# Mutating a nanobody against a Cu-Zn superoxide dismutase

The target is superoxide dismutase [Cu-Zn] from unclassified Candidatus Omnitrophota.

Target sequence: MKEQHTIMEHTSMMETETIEAKAQLRNNKGIEIGNVMFTQKDNGVEINVEVNNMPQGVYAFHIHENGLCDTPDYKSCGGHFNPFGKKHGFLNQEGPHAGDLPNIEVNSNGKGYMRVMTSRMTLRKGEMNSLFKEGGTAVILHQGPDDYISDPAGHGGARIACGIIEEMN

Starting nanobody template, numbered sequentially: QVQLVESGGGLVQAGGSLRLSCAASGSTSSINATGWYRQAPGKQRDFLAVILNSGKTNYADSVKGRFTISRDNAKNTAYLQMNSLKVEDTAVYYCAALDFIPSIKKYWGQGTQVTVSS

The predicted pose of the binder on its target:
Amino acid sequence: MKEQHTIMEHTSMMETETIEAKAQLRNNKGIEIGNVMFTQKDNGVEINVEVNNMPQGVYAFHIHENGLCDTPDYKSCGGHFNPFGKKHGFLNQEGPHAGDLPNIEVNSNGKGYMRVMTSRMTLRKGEMNSLFKEGGTAVILHQGPDDYISDPAGHGGARIACGIIEEMN
Amino acid sequence: QVQLVESGGGLVQAGGSLRLSCAASGSTSSINATGWYRQAPGKQRDFLAVILNSGKTNYADSVKGRFTISRDNAKNTAYLQMNSLKVEDTAVYYCAALDFIPSIKKYWGQGTQVTVSS
């Protein structure tokens, strides 16, 4: 009785969930060019992006509202994830979208990395800004940079890679 | 933390020019974008121009061709060159900076007054 109660209480107190998600970025030829890791934190989501074998440059990166990646243009993922009805851009006084994220800078070796913490989304289910909503969500890499101001999409250009955001646990 | 201080405002005749400065201090190495805004009495704060860390720029239609944003990384200072000034350019001018490390933050300066007389 005491040992079984202690085990159950200890197990319950130690079942602090680490909620994670992952997306594999693939171009419209199906070639993997990167991956994205999402980790739930106390009051936000930490996002880690790695891209490889890309031309040197600056690329817009956003979360989109549907978990679909139909080639060749990725229109199936819809617009930016925007559960709060805001405009695009961190520098827009009516923005940003929940799905707005920093640009990814790719160096002369073809590699890019981006790490950010954002409170505008969650991996917890049942919340208005959950990445695990009905219909899912996706990440999109754009051909050019986000200017952080221009609604609706920051003038980032064509969608060149996509990944469905998938729960890991 | 980042502090932003605008300078270079003042009184100028219509048709004249001013250059505004936005000096950044503190933990400035991670600033990713700098923008200029203005607010006339009784109006909302309006976007004017942005310069990204990459050097890419964008402008509001109302100032395109007259205003130029630039940056001197050695001085941690952004500039707004304002040419062909009009009375309707009279406002308090603010700079803002985006920092993404460790989390997304936007910093504002205190503003500098620009008054364009006819």

Nothing here is measured experimentally: all structures and effects on binding are a model's predictions.

## Leu98 to Val and Phe100 to Met

What happens when one CDR3 side chain shortens and another loses its ring?

Prediction: The pair is predicted to be severely damaging. Met100 keeps the ring's contacts with target Phe90, Pro102 and Tyr148. Val98 still meets target Phe90 and Leu91 but no longer reaches Tyr148. Looser packing is a plausible cause, though either mutation could be responsible.

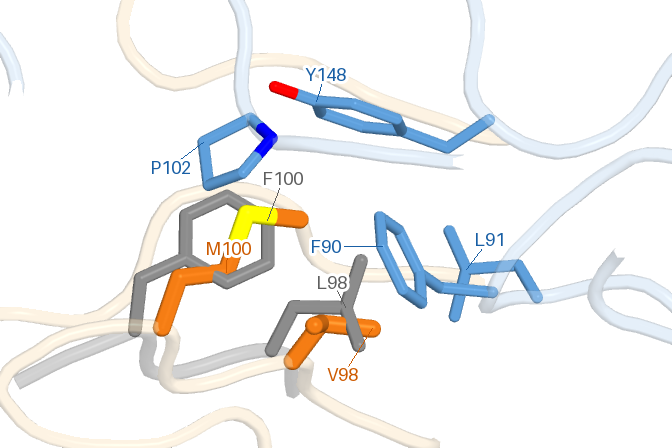
Leu98 to Val and Phe100 to Met, with old side chains gray, new ones orange, and target Phe90, Leu91, Pro102 and Tyr148 blue. Here and below, any dashes link polar atoms that lie close in one sampled model; the description keeps to bonds found in a majority of the models.

## Ala33 to Ile and Lys56 to Arg

Do larger side chains help in CDR1 and CDR2?

Prediction: This variant is expected to be highly damaging. As before, position 33 rests against target Tyr148 and position 56 against target Pro145, so the contacts do not explain the loss.

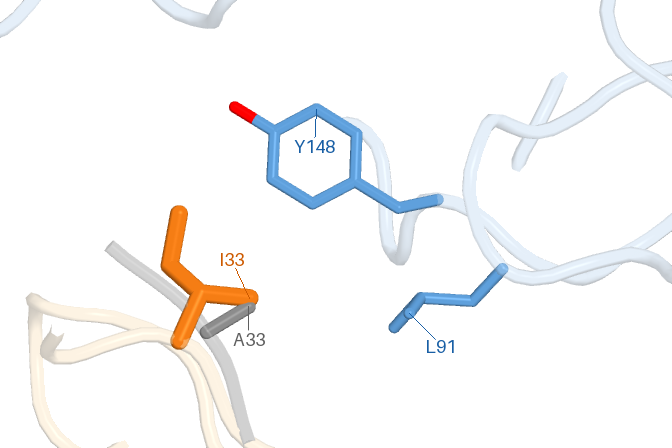
Ala33 to Ile beside target Leu91 and Tyr148.

## Pro102 to Gly

What if the binder's rigid CDR3 proline becomes a flexible glycine?

Prediction: The mutation is predicted to be advantageous and enters the template. The proline only grazes target Val116 and Met117, whereas Gly102 forms a backbone-to-backbone hydrogen bond with Met117. Glycine's flexibility and free amide NH may permit this pairing with the target strand, apparently outweighing binder Ser103's lost packing against Met117.

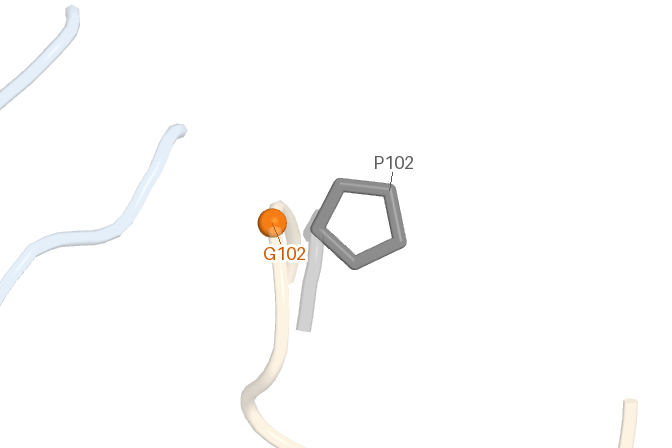
Pro102 to Gly in the binder.

## Val50 to Phe, Leu52 to Ala and Phe100 to Tyr

Can CDR2 redistribute its bulk while CDR3 gains a hydroxyl?

Prediction: The combination is tolerated, with no clear gain, so the template stays. The binder shifts: position 50 moves from target Leu91 to Pro145, position 52 moves from target Asp147 and Tyr148 to Glu105, and Tyr100 retains only target Pro102. New framework contacts with target Asp147 and Ile149 may offset the losses.

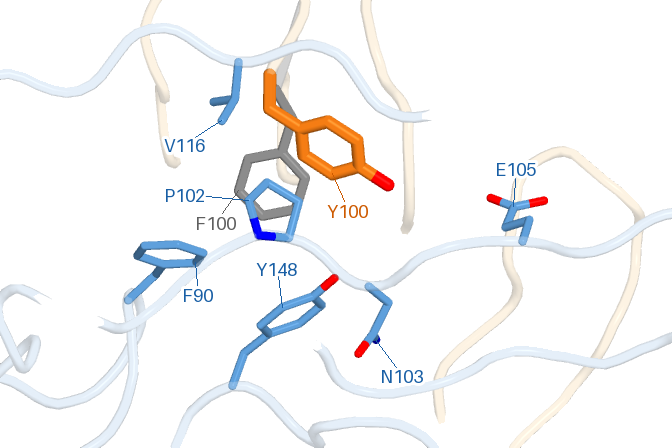
Phe100 to Tyr among target Phe90, Pro102, Asn103, Glu105, Val116 and Tyr148.

## Asn32 to Tyr

Is an aromatic ring useful in CDR1, at the edge of the interface?

Prediction: In the model, it is damaging. Asn32 brushes target Glu105 and Tyr148, while Tyr32 brushes only Glu105. The ring adds no firm packing, but such faint contacts leave the cause uncertain.

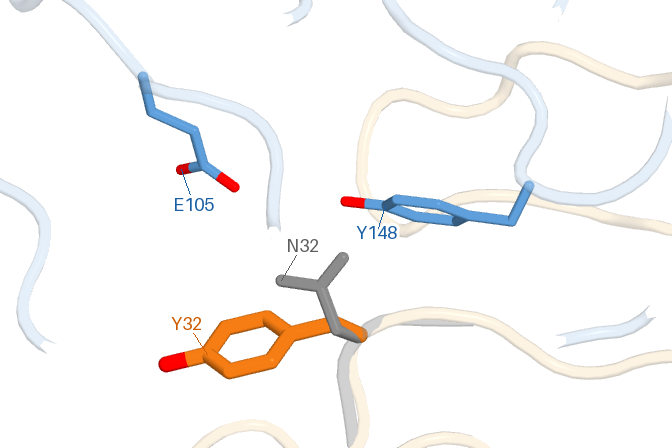
Asn32 to Tyr near target Glu105 and Tyr148.

## Ile104 to Leu

Does it matter where this CDR3 side chain branches?

Prediction: Moving the branch is predicted to be severely damaging. Ile104 lies against both target Phe90 and Val116, but leucine keeps only Phe90. The two isomers are similarly hydrophobic, so shape probably determines whether the residue bridges the target's loop and strand.

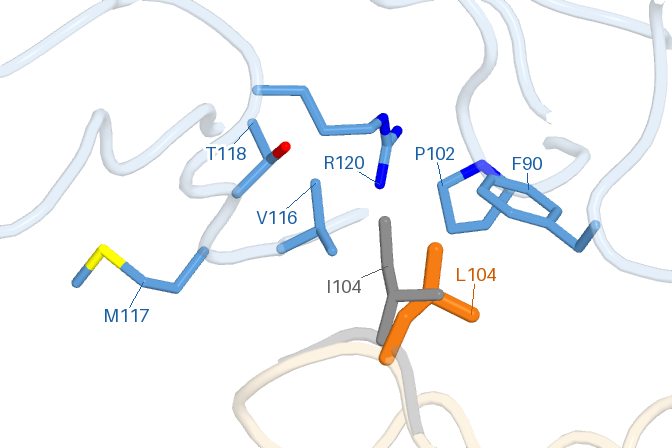
Ile104 to Leu with target Phe90, Pro102, Val116, Met117, Thr118 and Arg120.

## Leu98 to Ile, Phe100 to Leu and Ile104 to Gly

How does a leaner CDR3 fare?

Prediction: The computed effect is highly damaging. Positions 98 and 100 keep their partners, but Gly104 loses target Phe90 and Val116, and binder Gly102 loses its bond to target Met117. Fresh contacts elsewhere, with target Pro102 and Pro145, seem unable to compensate.

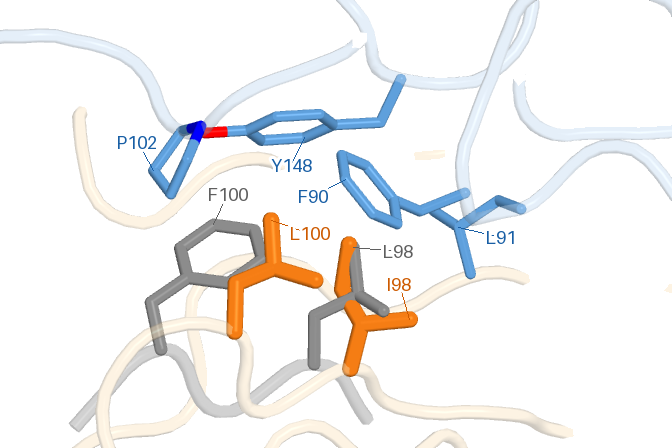
Leu98 to Ile and Phe100 to Leu against target Phe90, Leu91, Pro102 and Tyr148.

## Asn32 to Tyr, Phe100 to Leu and Ser103 to Leu

What if the CDR1 tyrosine comes with two CDR3 leucines?

Prediction: Together they are expected to be severely damaging. Leu103 packs against target Met117, which serine only skims, and Tyr32 lightly touches target Tyr148. Leu100 keeps phenylalanine's partners but may cover them less well, although the contacts alone reveal no culprit.

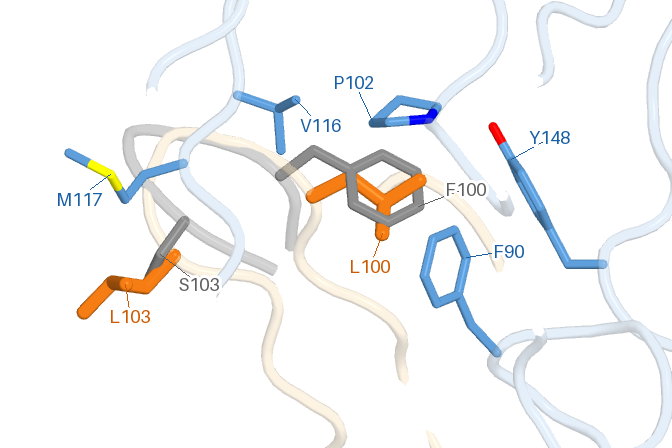
Phe100 to Leu and Ser103 to Leu with target Phe90, Pro102, Val116, Met117 and Tyr148.

## Ser30 to Gly and Asn58 to Thr

What do a glycine in CDR1 and a branched polar residue in CDR2 bring?

Prediction: This variant, predicted to be advantageous, becomes the template. Asn58 hydrogen-bonds to target Asp147 and Ser150. Thr58 keeps only the Asp147 bond but adds packing against Asp147 and Ile149, as suits a residue with both a hydroxyl and a methyl. Binder Ile104 also gains target Pro102. Position 30 makes no lasting contact either way, so threonine is the likelier contributor, though it is not tested alone.

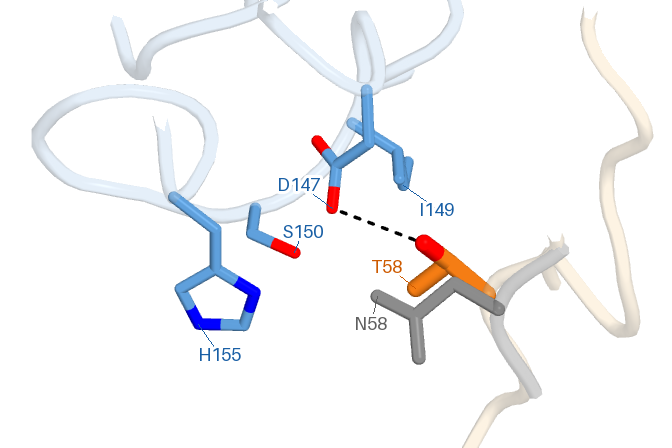
Asn58 to Thr beside target Asp147, Ile149, Ser150 and His155.

## Thr58 to Tyr, Leu98 to Trp and Gly102 to Phe

Would three aromatic residues across CDR2 and CDR3 extend the packing?

Prediction: They are highly damaging. The model cannot place this binder reliably, so its contacts are unknown. The rings may crowd sites where smaller residues meet target Asp147, Phe90 and Met117.

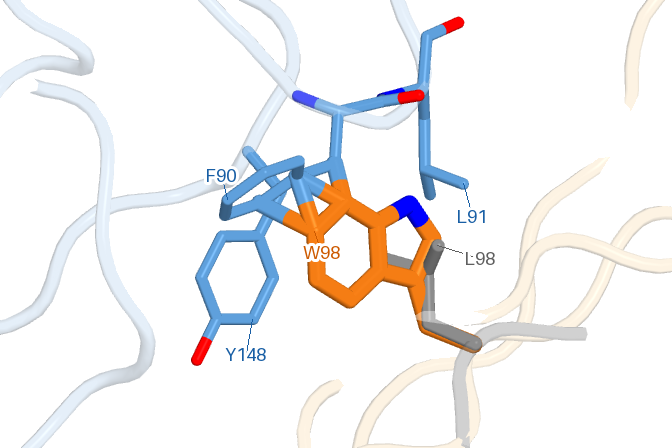
Leu98 to Trp with target Phe90, Leu91 and Tyr148.

## Leu52 to Ala and Lys106 to His

What follows from trimming CDR2 and placing an imidazole in CDR3?

Prediction: The modelled effect is severely damaging. His106 preserves lysine's hydrogen bond to the backbone of target Phe90 and adds packing there. However, Ala52 loses target Asp147 and Tyr148, and binder Ile104 loses target Pro102. The missing leucine may matter more here than in the earlier Ala52 variant, whose shifted pose supplies other contacts.

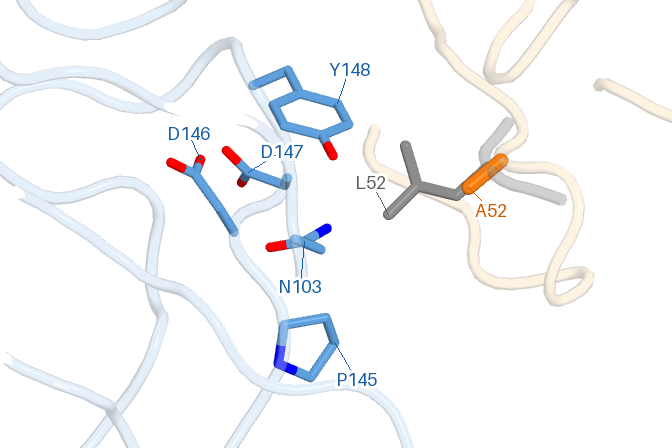
Leu52 to Ala near target Asn103, Pro145, Asp146, Asp147 and Tyr148.

## Lys105 to Asn

Does CDR3 need this positive charge?

Prediction: Its removal is predicted to be tolerated and essentially neutral, leaving the template unchanged. Neither residue holds a contact with the target, which probably explains the indifference. Binder Ile104 loses target Pro102 without evident cost.

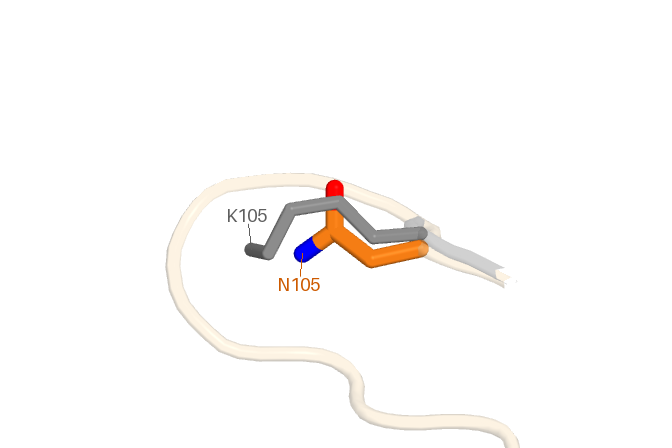
Lys105 to Asn in the binder.

## Leu98 to Tyr, Phe100 to His and Lys106 to Ser

How does CDR3 respond to two polar rings and a serine?

Prediction: These mutations are predicted to be highly damaging. No trustworthy binding arrangement emerges, so there are no new contacts to compare. Tyr98 and His100 may fit poorly where hydrophobic side chains cover target Phe90 and Tyr148, and Ser106 may be too short to reach the backbone of Phe90.

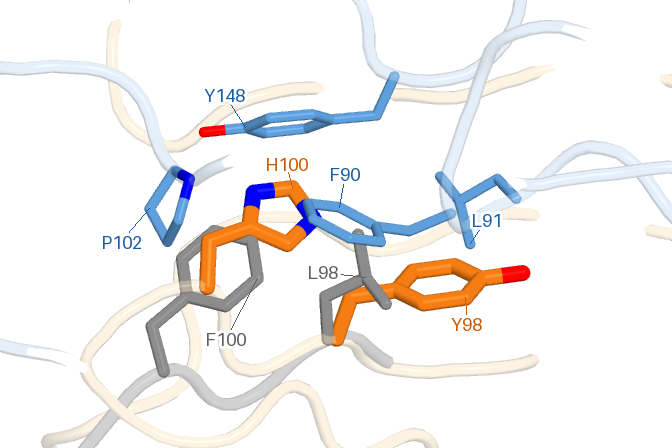
Leu98 to Tyr and Phe100 to His, superimposed on the template's pose, with target Phe90, Leu91, Pro102 and Tyr148.

## Asn32 to Gly, Lys56 to Gly and Lys106 to Leu

What happens when each CDR gives up a polar side chain?

Prediction: The trio is expected to be advantageous and joins the template. Both lysines' hydrogen bonds, to the backbones of target Pro145 and Phe90, disappear, as does binder Ile104's contact with target Pro102. Gly56 makes no stable contact, Gly32 grazes target Tyr148, and Leu106 skims target Phe90 and Leu91. Meanwhile, binder Leu52 gains target Pro145 and binder Ser54 gains target Val58. CDR2 may settle more snugly, but no single mutation can take the credit.

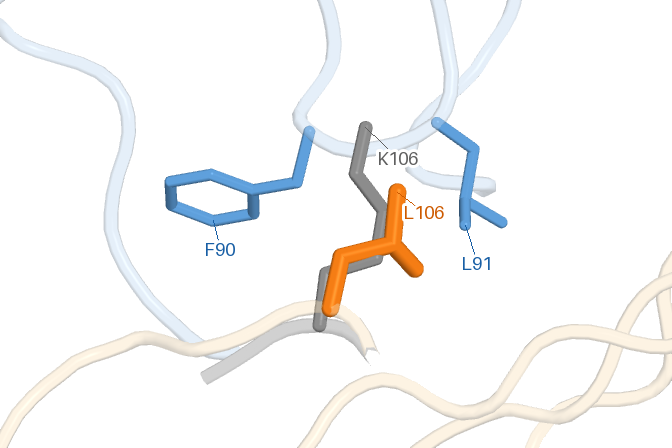
Lys106 to Leu beside target Phe90 and Leu91.

## Leu52 to Phe, Leu98 to Tyr and Gly102 to Tyr

What if rings replace two of the binder's leucines and a glycine?

Prediction: The exchange is severely damaging in the model, which finds no dependable placement for the variant. The rings may be too bulky where both leucines meet target Tyr148, or Tyr102 may disturb the backbone pairing with target Met117, but there are no contacts to confirm either idea.

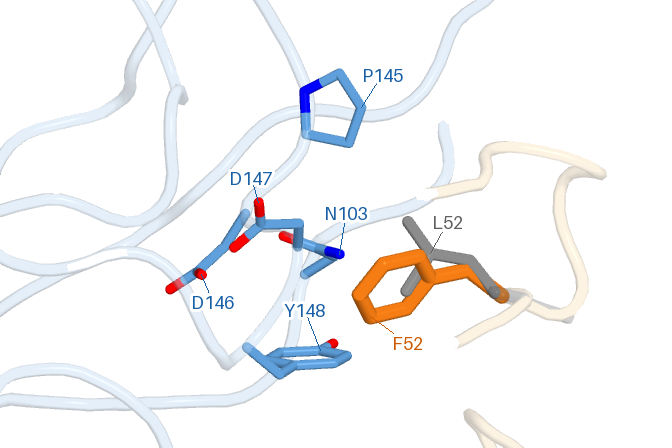
Leu52 to Phe, superimposed on the template's pose, near target Asn103, Pro145, Asp146, Asp147 and Tyr148.

## What this target wants from a binder

The best design carries Ser30 to Gly, Asn32 to Gly, Lys56 to Gly, Asn58 to Thr, Pro102 to Gly and Lys106 to Leu. Together these are predicted to be highly advantageous over the start, with a confidently modelled interface.

Final sequence: QVQLVESGGGLVQAGGSLRLSCAASGSTSGIGATGWYRQAPGKQRDFLAVILNSGGTTYADSVKGRFTISRDNAKNTAYLQMNSLKVEDTAVYYCAALDFIGSIKLYWGQGTQVTVSS

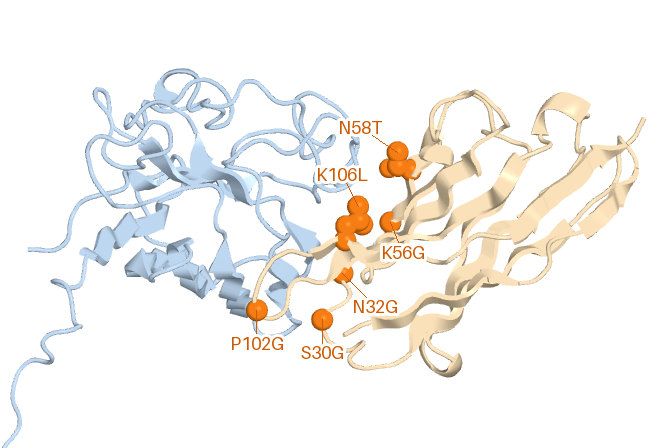
The final complex, with the target pale blue, the binder pale orange and the side chains that differ from the start as orange spheres.

The predictions favor a hydrophobic core of binder Leu98, Phe100 and Ile104 around target Phe90, reaching out to target Leu91, Pro102, Val116 and Tyr148. Binder Ala33 and Leu52 also cover Tyr148, while framework Tyr37 bonds to the backbone of Leu91. Beside this core, they favor glycine at binder position 102 for backbone pairing with target Met117, and probably threonine at 58 against target Asp147 and Ile149. The binder's lysines at 56, 105 and 106 appear dispensable.

The same predictions argue against leucine or glycine at binder position 104 and tyrosine at 32. Every variant that replaces Leu98, removes the ring at 100 or puts an aromatic residue at 102 also fares badly, though always alongside other mutations. Close fit seems to suit this surface better than added bulk.